Target, general transcription and DNA repair factor IIH subunit TFB5 from Eurotiomycetidae: MPRAVRGLLIECDPSIKAMILKYDEERHDYIVEDLDDENHLVIKESQLQSLKARLDQDLDEKIMQLDDSESE

Starting antibody Fv: VH: EVQLVESGGGLMRPGGSLKLSCAASGFTFSDADMSWVRQTPEKRLEWVAYIISGGALKYYADTEKGRFTISRDNAKNTLYLQLSSLKIEDTAMYYCVRSIGNGPDLGYWGQGTSVTVSS VL: DIKMTQSPSSMYASLGERVTFTCKASQDISSSVSWFQQRPGKSPKTLIYRASNFLDGVPSRFSGSGSGQDYSLTISSLEYEDMGVYFCLQDFSLPLTFGGGTKLELK

Backbone model:
């Protein structure tokens, strides 16, 4: 019996979707299906925590970069 | 102490819209995953929506079929639920719920805000 | 979706009795179960998460157990303040799903 991959339909902004698509290019760890909708994506449910951690890290980095730019 | 205070409920007709708010205090709001859960007049509990701490990912229960939007403003320590195209079956007490850990579990509950939809 | 079944819908018990609530999942949920107490007129309160872990302030007379599909919440010696409805919830997979609840009334 083939092992089914449990998919989770998430909603996110287009910029976040673009980040997830980029993460997935390396090993295809995250995405089950890319829907024809800029605000939705089907991800592997087992990868939700890993995806969350990676997004949190990268968004914190981008916020710090913006703060540096604005201080000038 | 964790405190969650919901507001914005009321009496609505079918087809209306309403925005619920949840003011959070006693913890670092921006570190916490959040959910909305509702309790029907029959006392049945139904999970409605989930948003991760940074706000980047949202997940909705199928029963609302795209009519609700969860959002958060981490600068204001506030969670939101936009209810649109309201139906009689959306009548419920709506609770703001903070996760225990880094996931969609349910740890700390607010007081609730009542939404009644009737014609 | 994972279905959580609680039975019976209500129970009567006397002060000091041992009371056990049960909850059955439609599949193995690997102890990803939480238990909630809702006292009359109040919002739900989480007692137990991941089958047997306590949130702060939960009296020691409460305990959780189970594995696989079958889970239990036990009050070792019933007190007056324990009246209310008890719900289980699975957080093994989304969407989160609750049991129907069991109402506990004092004799």
């Amino acid at each position: 019996m083939p092992r089914a991959v449990r998919g989770l339909l998430i909603e996110c902004d287009p910029s976040i979707k673009a980040m997830i698509l980029k993460y997935d290019e390396e090993r295809h760890d995250y995405i089950v299906e890319d829907l024809d909708d800029e605000n939705h994506l089907v991800i592997k449910e087992s990868q939700l925590q890993s995806l969350k951690a990676r997004l949190d890290q990268d968004l914190d980095e981008k916020i710090m970069q913006l703060d540096d730019s604005e201080s000038e | 102490e964790v405190q969650l205070v919901e507001s914005g409920g009321g009496l609505m007709r079918p087809g209306g819209s309403l925005k619920l708010s949840c003011a959070a205090s006693g913890f670092t709001f921006s570190d916490a995953d959040m959910s909305w859960v509702r309790q029907t007049p029959e006392k049945r509990l139904e999970w409605v929506a989930y948003i991760i701490s940074g706000g980047a990912l949202k997940y909705y229960a199928d029963t609302e079929k795209g009519r609700f939007t969860i959002s958060r403003d981490n600068a204001k320590n506030t969670l939101y639920l936009q209810l649109s195209s309201l139906k009689i079956e959306d009548t419920a007490m709506y609770y703001c719920v903070r996760s225990i850990g880094n996931g969609p579990d349910l740890g700390y509950w607010g007081q609730g805000t009542s939404v009644t939809v009737s014609s | 979706d994972i279905k959580m079944t609680q039975s019976p819908s209500s129970m009567y018990a006397s002060l000091g009795e041992r009371v056990t609530f049960t909850c059955k999942a439609s599949q193995d949920i690997s102890s990803s179960v939480s238990w909630f107490q809702q006292r009359p007129g109040k919002s739900p309160k989480t007692l137990i998460y991941r089958a047997s872990n306590f949130l702060d302030g939960v009296p020691s007379r409460f305990s959780g157990s189970g594995s696989g599909q079958d889970y239990s919440l036990t009050i070792s010696s019933l007190e007056y303040e324990d009246m209310g409805v008890y719900f289980c919830l699975q957080d093994f997979s989304l969407p989160l799903t609750f049991g129907g609840g069991t109402k506990l009334e004092l004799k």

The site combines a strand of the target (Leu8 to Glu11), the flanking loop residues Arg6 and Cys12, and helical surface from Ile16, Ile20 and the stretch from Glu45 to Asp60. Antibody residues are marked VH or VL, unmarked residues belong to the target, and numbering is sequential along each chain. All structures and binding effects come from predicted complexes and their interface scores, not from measurement.

At the outset, CDR-H2 supplies much of the contact. VH Lys58 pairs its backbone with that of Glu11, which also forms a hydrogen bond with the framework residue VH Tyr60. VL Leu94 lies against Leu8 and makes a backbone hydrogen bond to Glu45. Each design is made from the best so far, the incumbent, and compared with it.

The swap VH N102Q, in CDR-H3, scores far below the incumbent. VH Asn102 makes a backbone hydrogen bond to Gln49, whereas the glutamine design cannot be placed on the target with confidence. Glutamine keeps the amide and adds only a methylene, so the loop may depend on the shorter residue for its shape.

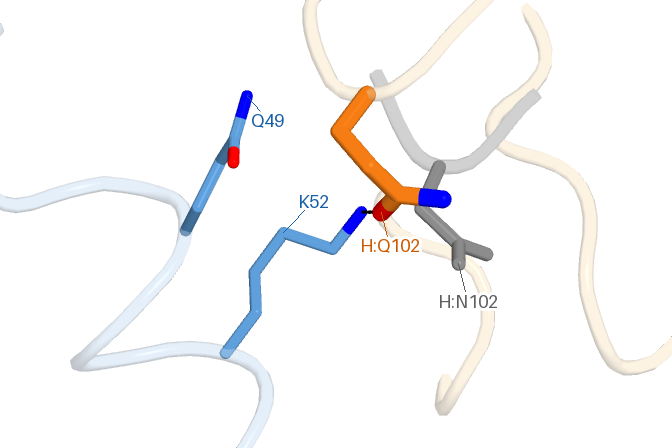
VH N102Q near Gln49 and Lys52, with the old side chain in gray, the new one in orange and target residues in blue. Throughout, dashed lines are the polar contacts of just the one model drawn; the discussion ignores those that don't recur across predictions.

With VH L57F, in CDR-H2, the modelled interface deteriorates sharply. VH Leu57 nestles among Ile10, Leu51 and Leu55, and no reliable complex emerges with phenylalanine. Both side chains are hydrophobic, which suggests that a broad, rigid ring is the wrong shape for this aliphatic patch.

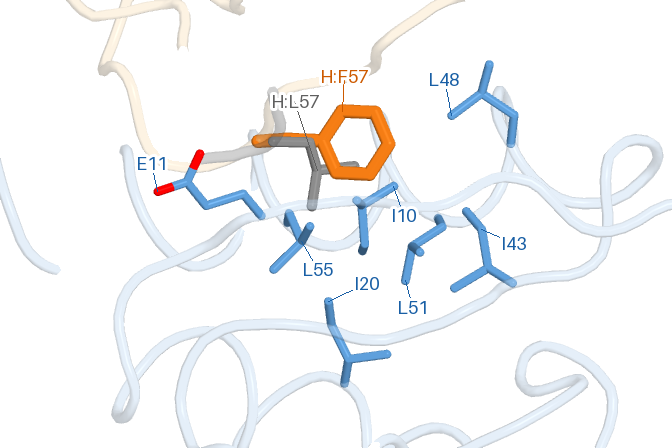
VH L57F among Ile10, Ile20, Leu48, Leu51 and Leu55.

VH I52L, in the same loop, is computed to be strongly unfavorable. VH Ile52 rests against Lys52 of the target, but with leucine the binding mode becomes uncertain. Since the two are isomers, the likely cause is the shift of the branch point away from the β-carbon.

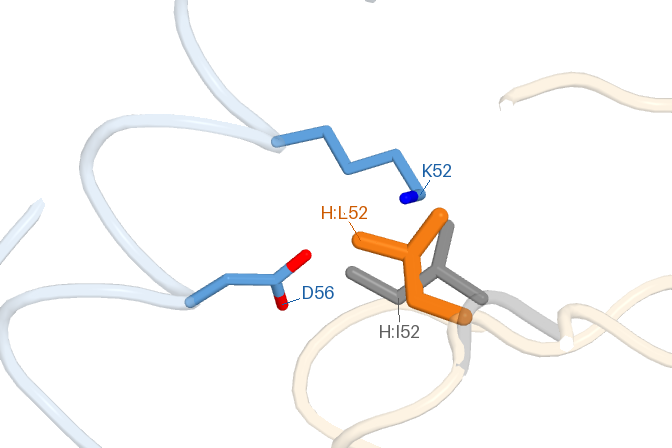
VH I52L beside the target's Lys52 and Asp56.

The design carrying VH P104L, in CDR-H3, scores below the incumbent. VH Pro104 only grazes Gln49, and the leucine design has no dependable placement. So slight a contact explains little, though the proline may help by restraining the loop backbone.

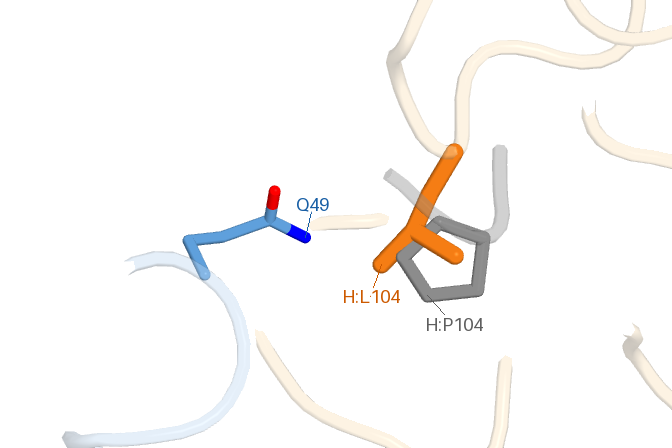
VH P104L near Gln49.

For VH A56I, in CDR-H2, the modelled interface deteriorates markedly. The methyl group of VH Ala56 meets Ile16, while isoleucine leaves the complex poorly defined. A hydrophobic neighbor seems not to guarantee room for a larger hydrophobic side chain.

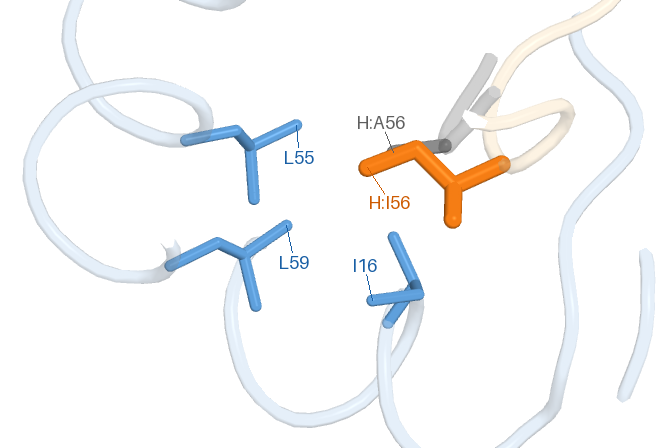
VH A56I with Ile16, Leu55 and Leu59.

VH Y59H, also in CDR-H2, scores about level with the incumbent and is not adopted. VH Tyr59 lies against Leu8 and Leu9. Histidine keeps the Leu8 contact and forms a hydrogen bond with the backbone of Leu9, plausibly trading some nonpolar contact for a polar one of similar worth.

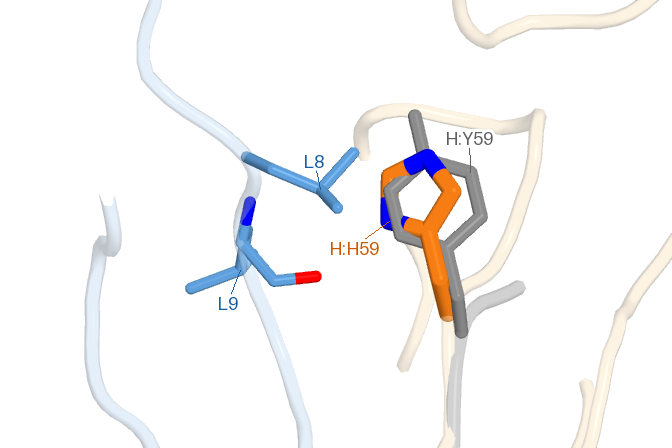
VH Y59H alongside Leu8 and Leu9.

The CDR-H2 swap VH S53V is computed to be highly unfavorable. VH Ser53 sits at the fringe of Lys52 and Asp56, and the valine design yields no trustworthy complex. Between these charged residues, a small hydroxyl group is probably easier to accommodate than a branched hydrocarbon.

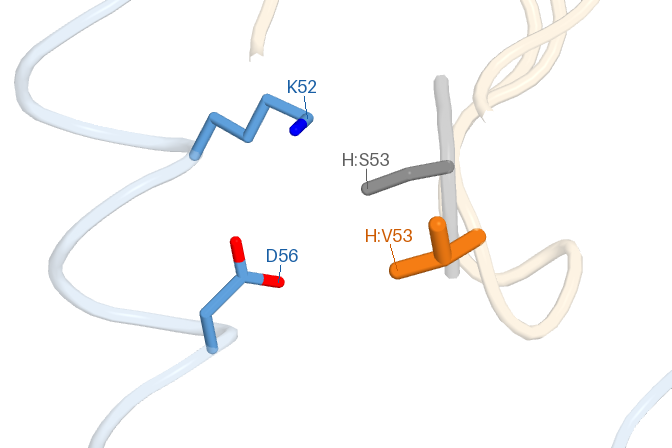
VH S53V next to Lys52 and Asp56.

In CDR-H1, VH D33W scores below the incumbent. VH Asp33 forms a salt bridge with Lys52, and with tryptophan the position of the antibody is in doubt. An indole cannot supply the negative charge, the likeliest reason for the setback.

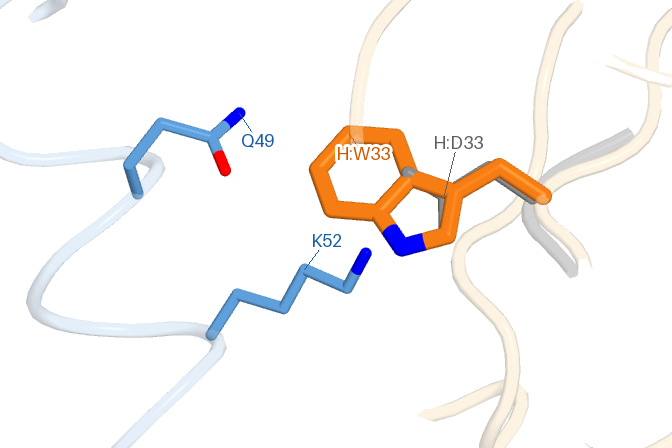
VH D33W laid onto the earlier design's pose, with Gln49 and Lys52.

When VH G54D is introduced into CDR-H2, the modelled interface deteriorates. VH Gly54 makes only marginal contact with Asp56, and the aspartate design is not docked with any certainty. Placing one carboxylate near another may cause repulsion.

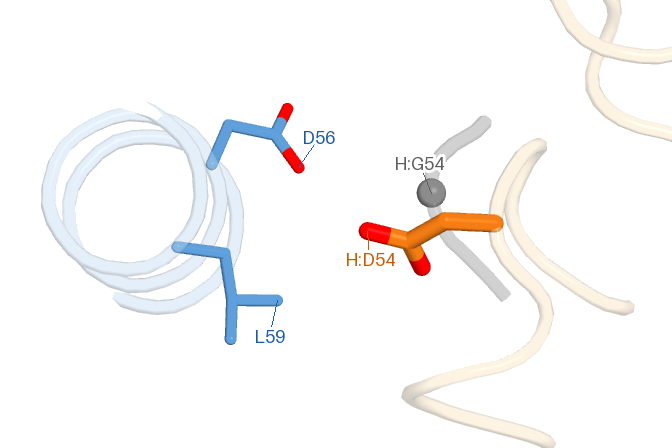
VH G54D near Asp56 and Leu59.

At the same position, VH G54K scores far above the incumbent and takes its place. Where glycine hardly reaches the target, VH Lys54 lies along Asp56 and forms a salt bridge with Asp60. The opposite results for aspartate and lysine suggest that this acidic stretch rewards a positive charge on a long side chain, and that glycine's backbone freedom is dispensable.

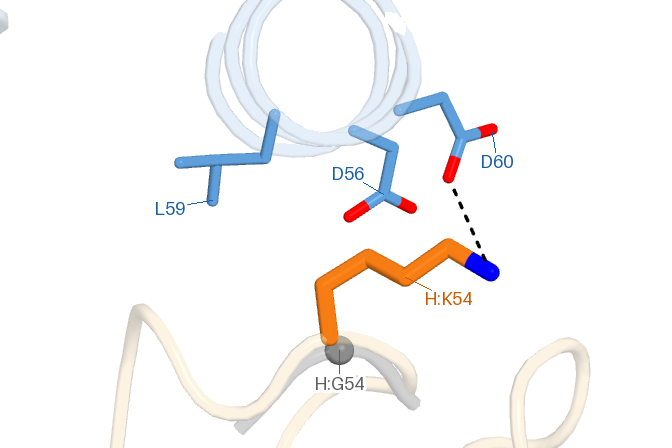
VH G54K with Asp56, Leu59 and Asp60.

On the new incumbent, which carries VH Lys54, VH Y59W is computed to be strongly unfavorable. Tyrosine contacts Leu8 and Leu9, whereas tryptophan contacts Leu8, Ile10 and Leu48. Elsewhere, VH Lys58 gains a salt bridge with Glu11 and VH Leu57 loses touch with Ile10. These contacts do not explain so large a drop, although the indole may be too bulky for a position that tolerates tyrosine and histidine.

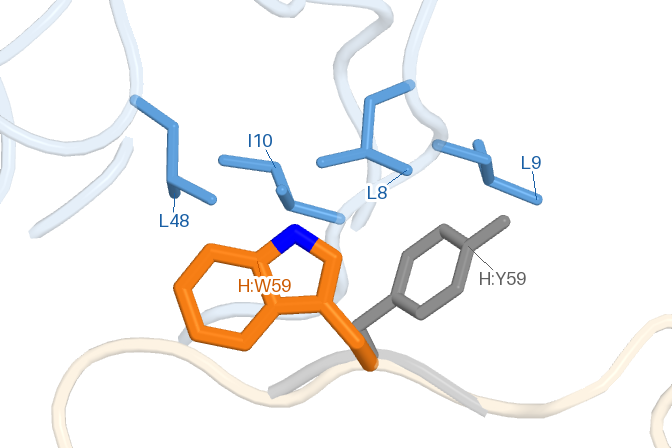
VH Y59W with Leu8, Leu9, Ile10 and Leu48.

VL S93I, in CDR-L3, scores far below the incumbent. In that incumbent, VL Ser93 makes hydrogen bonds to Arg6 and Glu45. Isoleucine still touches both but bonds to neither, so the penalty probably reflects a nonpolar group pressed against charged residues that have lost a polar partner.

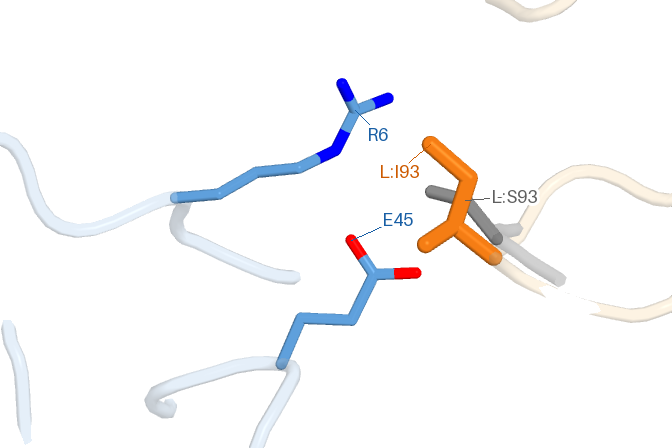
VL S93I beside Arg6 and Glu45.

With the neighboring swap VL F92Y, the modelled interface is essentially unchanged, and the incumbent stays. Phenylalanine and tyrosine alike merely brush Glu45. The added hydroxyl appears to find no partner on the target.

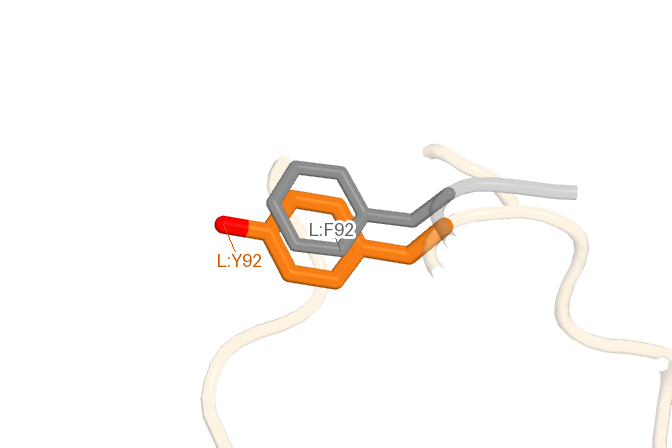
VL F92Y, with no target residue close enough to be drawn.

VH Y59I is computed to be favorable and is carried forward with VH Lys54. Isoleucine exchanges the Leu8 and Leu9 contacts of tyrosine for Leu8, Ile10 and Leu48, while VH Leu57 gives up Ile10. Tryptophan reaches the same residues and fares far worse, so the list of partners cannot account for the gain. A compact aliphatic side chain presumably fits among them more comfortably than a large ring.

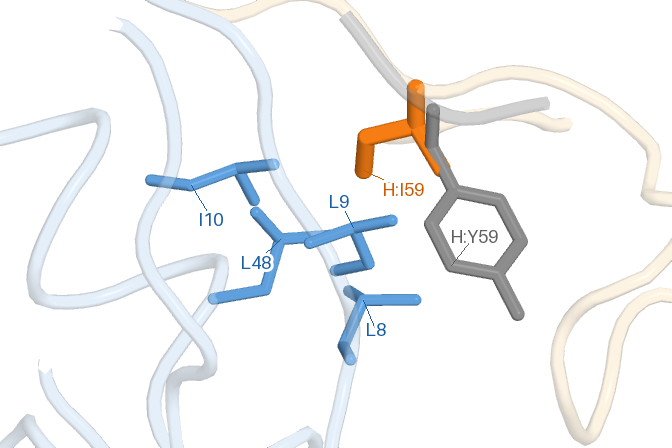
VH Y59I with Leu8, Leu9, Ile10 and Leu48.

Added to VH Lys54 and VH Ile59, VH I52R makes the modelled interface deteriorate severely. Isoleucine leans on the target's Lys52, and no convincing arrangement is found with arginine. Like leucine, arginine lacks a β-branch, and it also brings length and a positive charge close to that lysine, any of which could contribute.

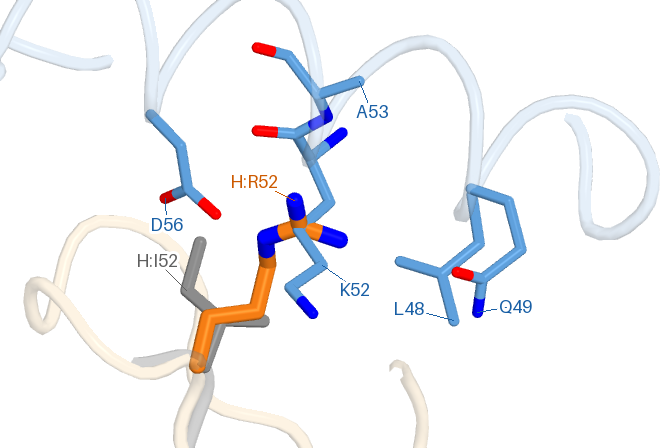
VH I52R laid onto the earlier design's pose, with the target's Leu48, Gln49, Lys52, Ala53 and Asp56.

The design with VH D33S scores far below the incumbent. Serine removes the carboxylate that pairs with Lys52, and the predicted complex becomes unreliable. Because a small polar residue and a large aromatic one both lose ground here, the missing charge is a better explanation than size.

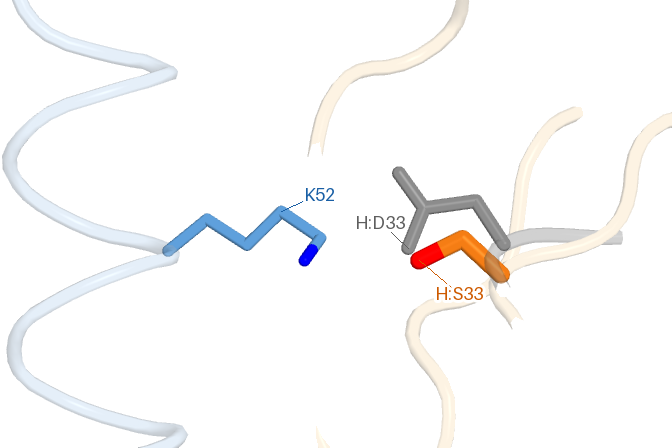
VH D33S near Lys52.

With VH I52T, the modelled interface improves, and this design becomes the incumbent. Threonine keeps the contact that isoleucine makes with the target's Lys52, and VH Ala56 now also reaches Leu55. Unlike leucine and arginine, threonine preserves the β-branch, and its smaller size may let the loop settle closer to the helix.

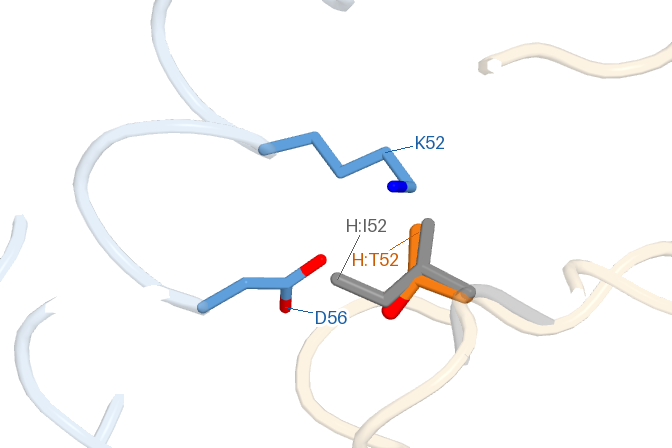
VH I52T beside the target's Lys52 and Asp56.

The best design overall combines VH G54K, VH Y59I and VH I52T, all in CDR-H2. It scores far above the starting Fv, and its interface is predicted with confidence.

Final antibody Fv: VH: EVQLVESGGGLMRPGGSLKLSCAASGFTFSDADMSWVRQTPEKRLEWVAYITSKGALKIYADTEKGRFTISRDNAKNTLYLQLSSLKIEDTAMYYCVRSIGNGPDLGYWGQGTSVTVSS VL: DIKMTQSPSSMYASLGERVTFTCKASQDISSSVSWFQQRPGKSPKTLIYRASNFLDGVPSRFSGSGSGQDYSLTISSLEYEDMGVYFCLQDFSLPLTFGGGTKLELK

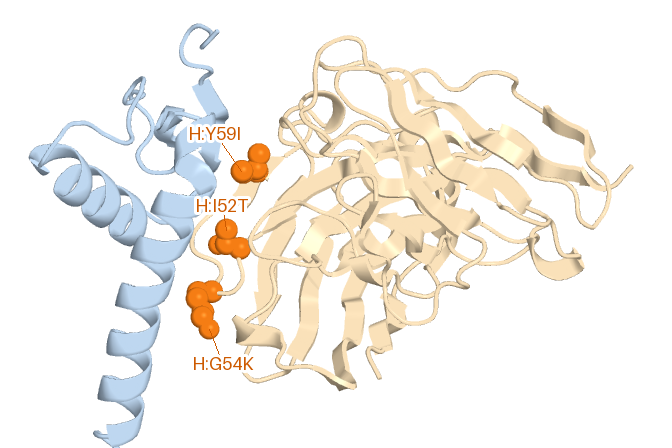
The whole final complex, with the target in pale blue, the antibody in pale orange and the side chains that differ from the start as orange spheres.

Against this target, the predictions favor matched charges along the helix: an aspartate at VH 33 for the target's Lys52, and a lysine at VH 54 for Asp56 and Asp60. Between them, they favor a small β-branched residue at VH 52, threonine being the best tried, and serine at VH 53, which forms a hydrogen bond with Asp56 in the final model.

On the hydrophobic surface, they favor modest aliphatic side chains: VH Ala56 against Ile16 and Leu55, VH Leu57 against Leu51 and Leu55, and VH Ile59 against Leu8, Ile10 and Leu48. Polar contacts complete the modelled interface, with VH Asn102 at Gln49 and VL Ser93 at Arg6 and Glu45. VH Lys58 and VH Tyr60 at Glu11, and VL Leu94 at Arg6, Leu8 and Glu45, also take part, although their side-chain preferences are untested.

The predictions disfavor extra bulk at VH 56 and VH 57, tryptophan at VH 59, leucine or arginine at VH 52, and branched hydrocarbons in place of the serines at VH 53 and VL 93. They also argue against removing the acid at VH 33, adding one at VH 54, or replacing VH Asn102 with glutamine or VH Pro104 with leucine.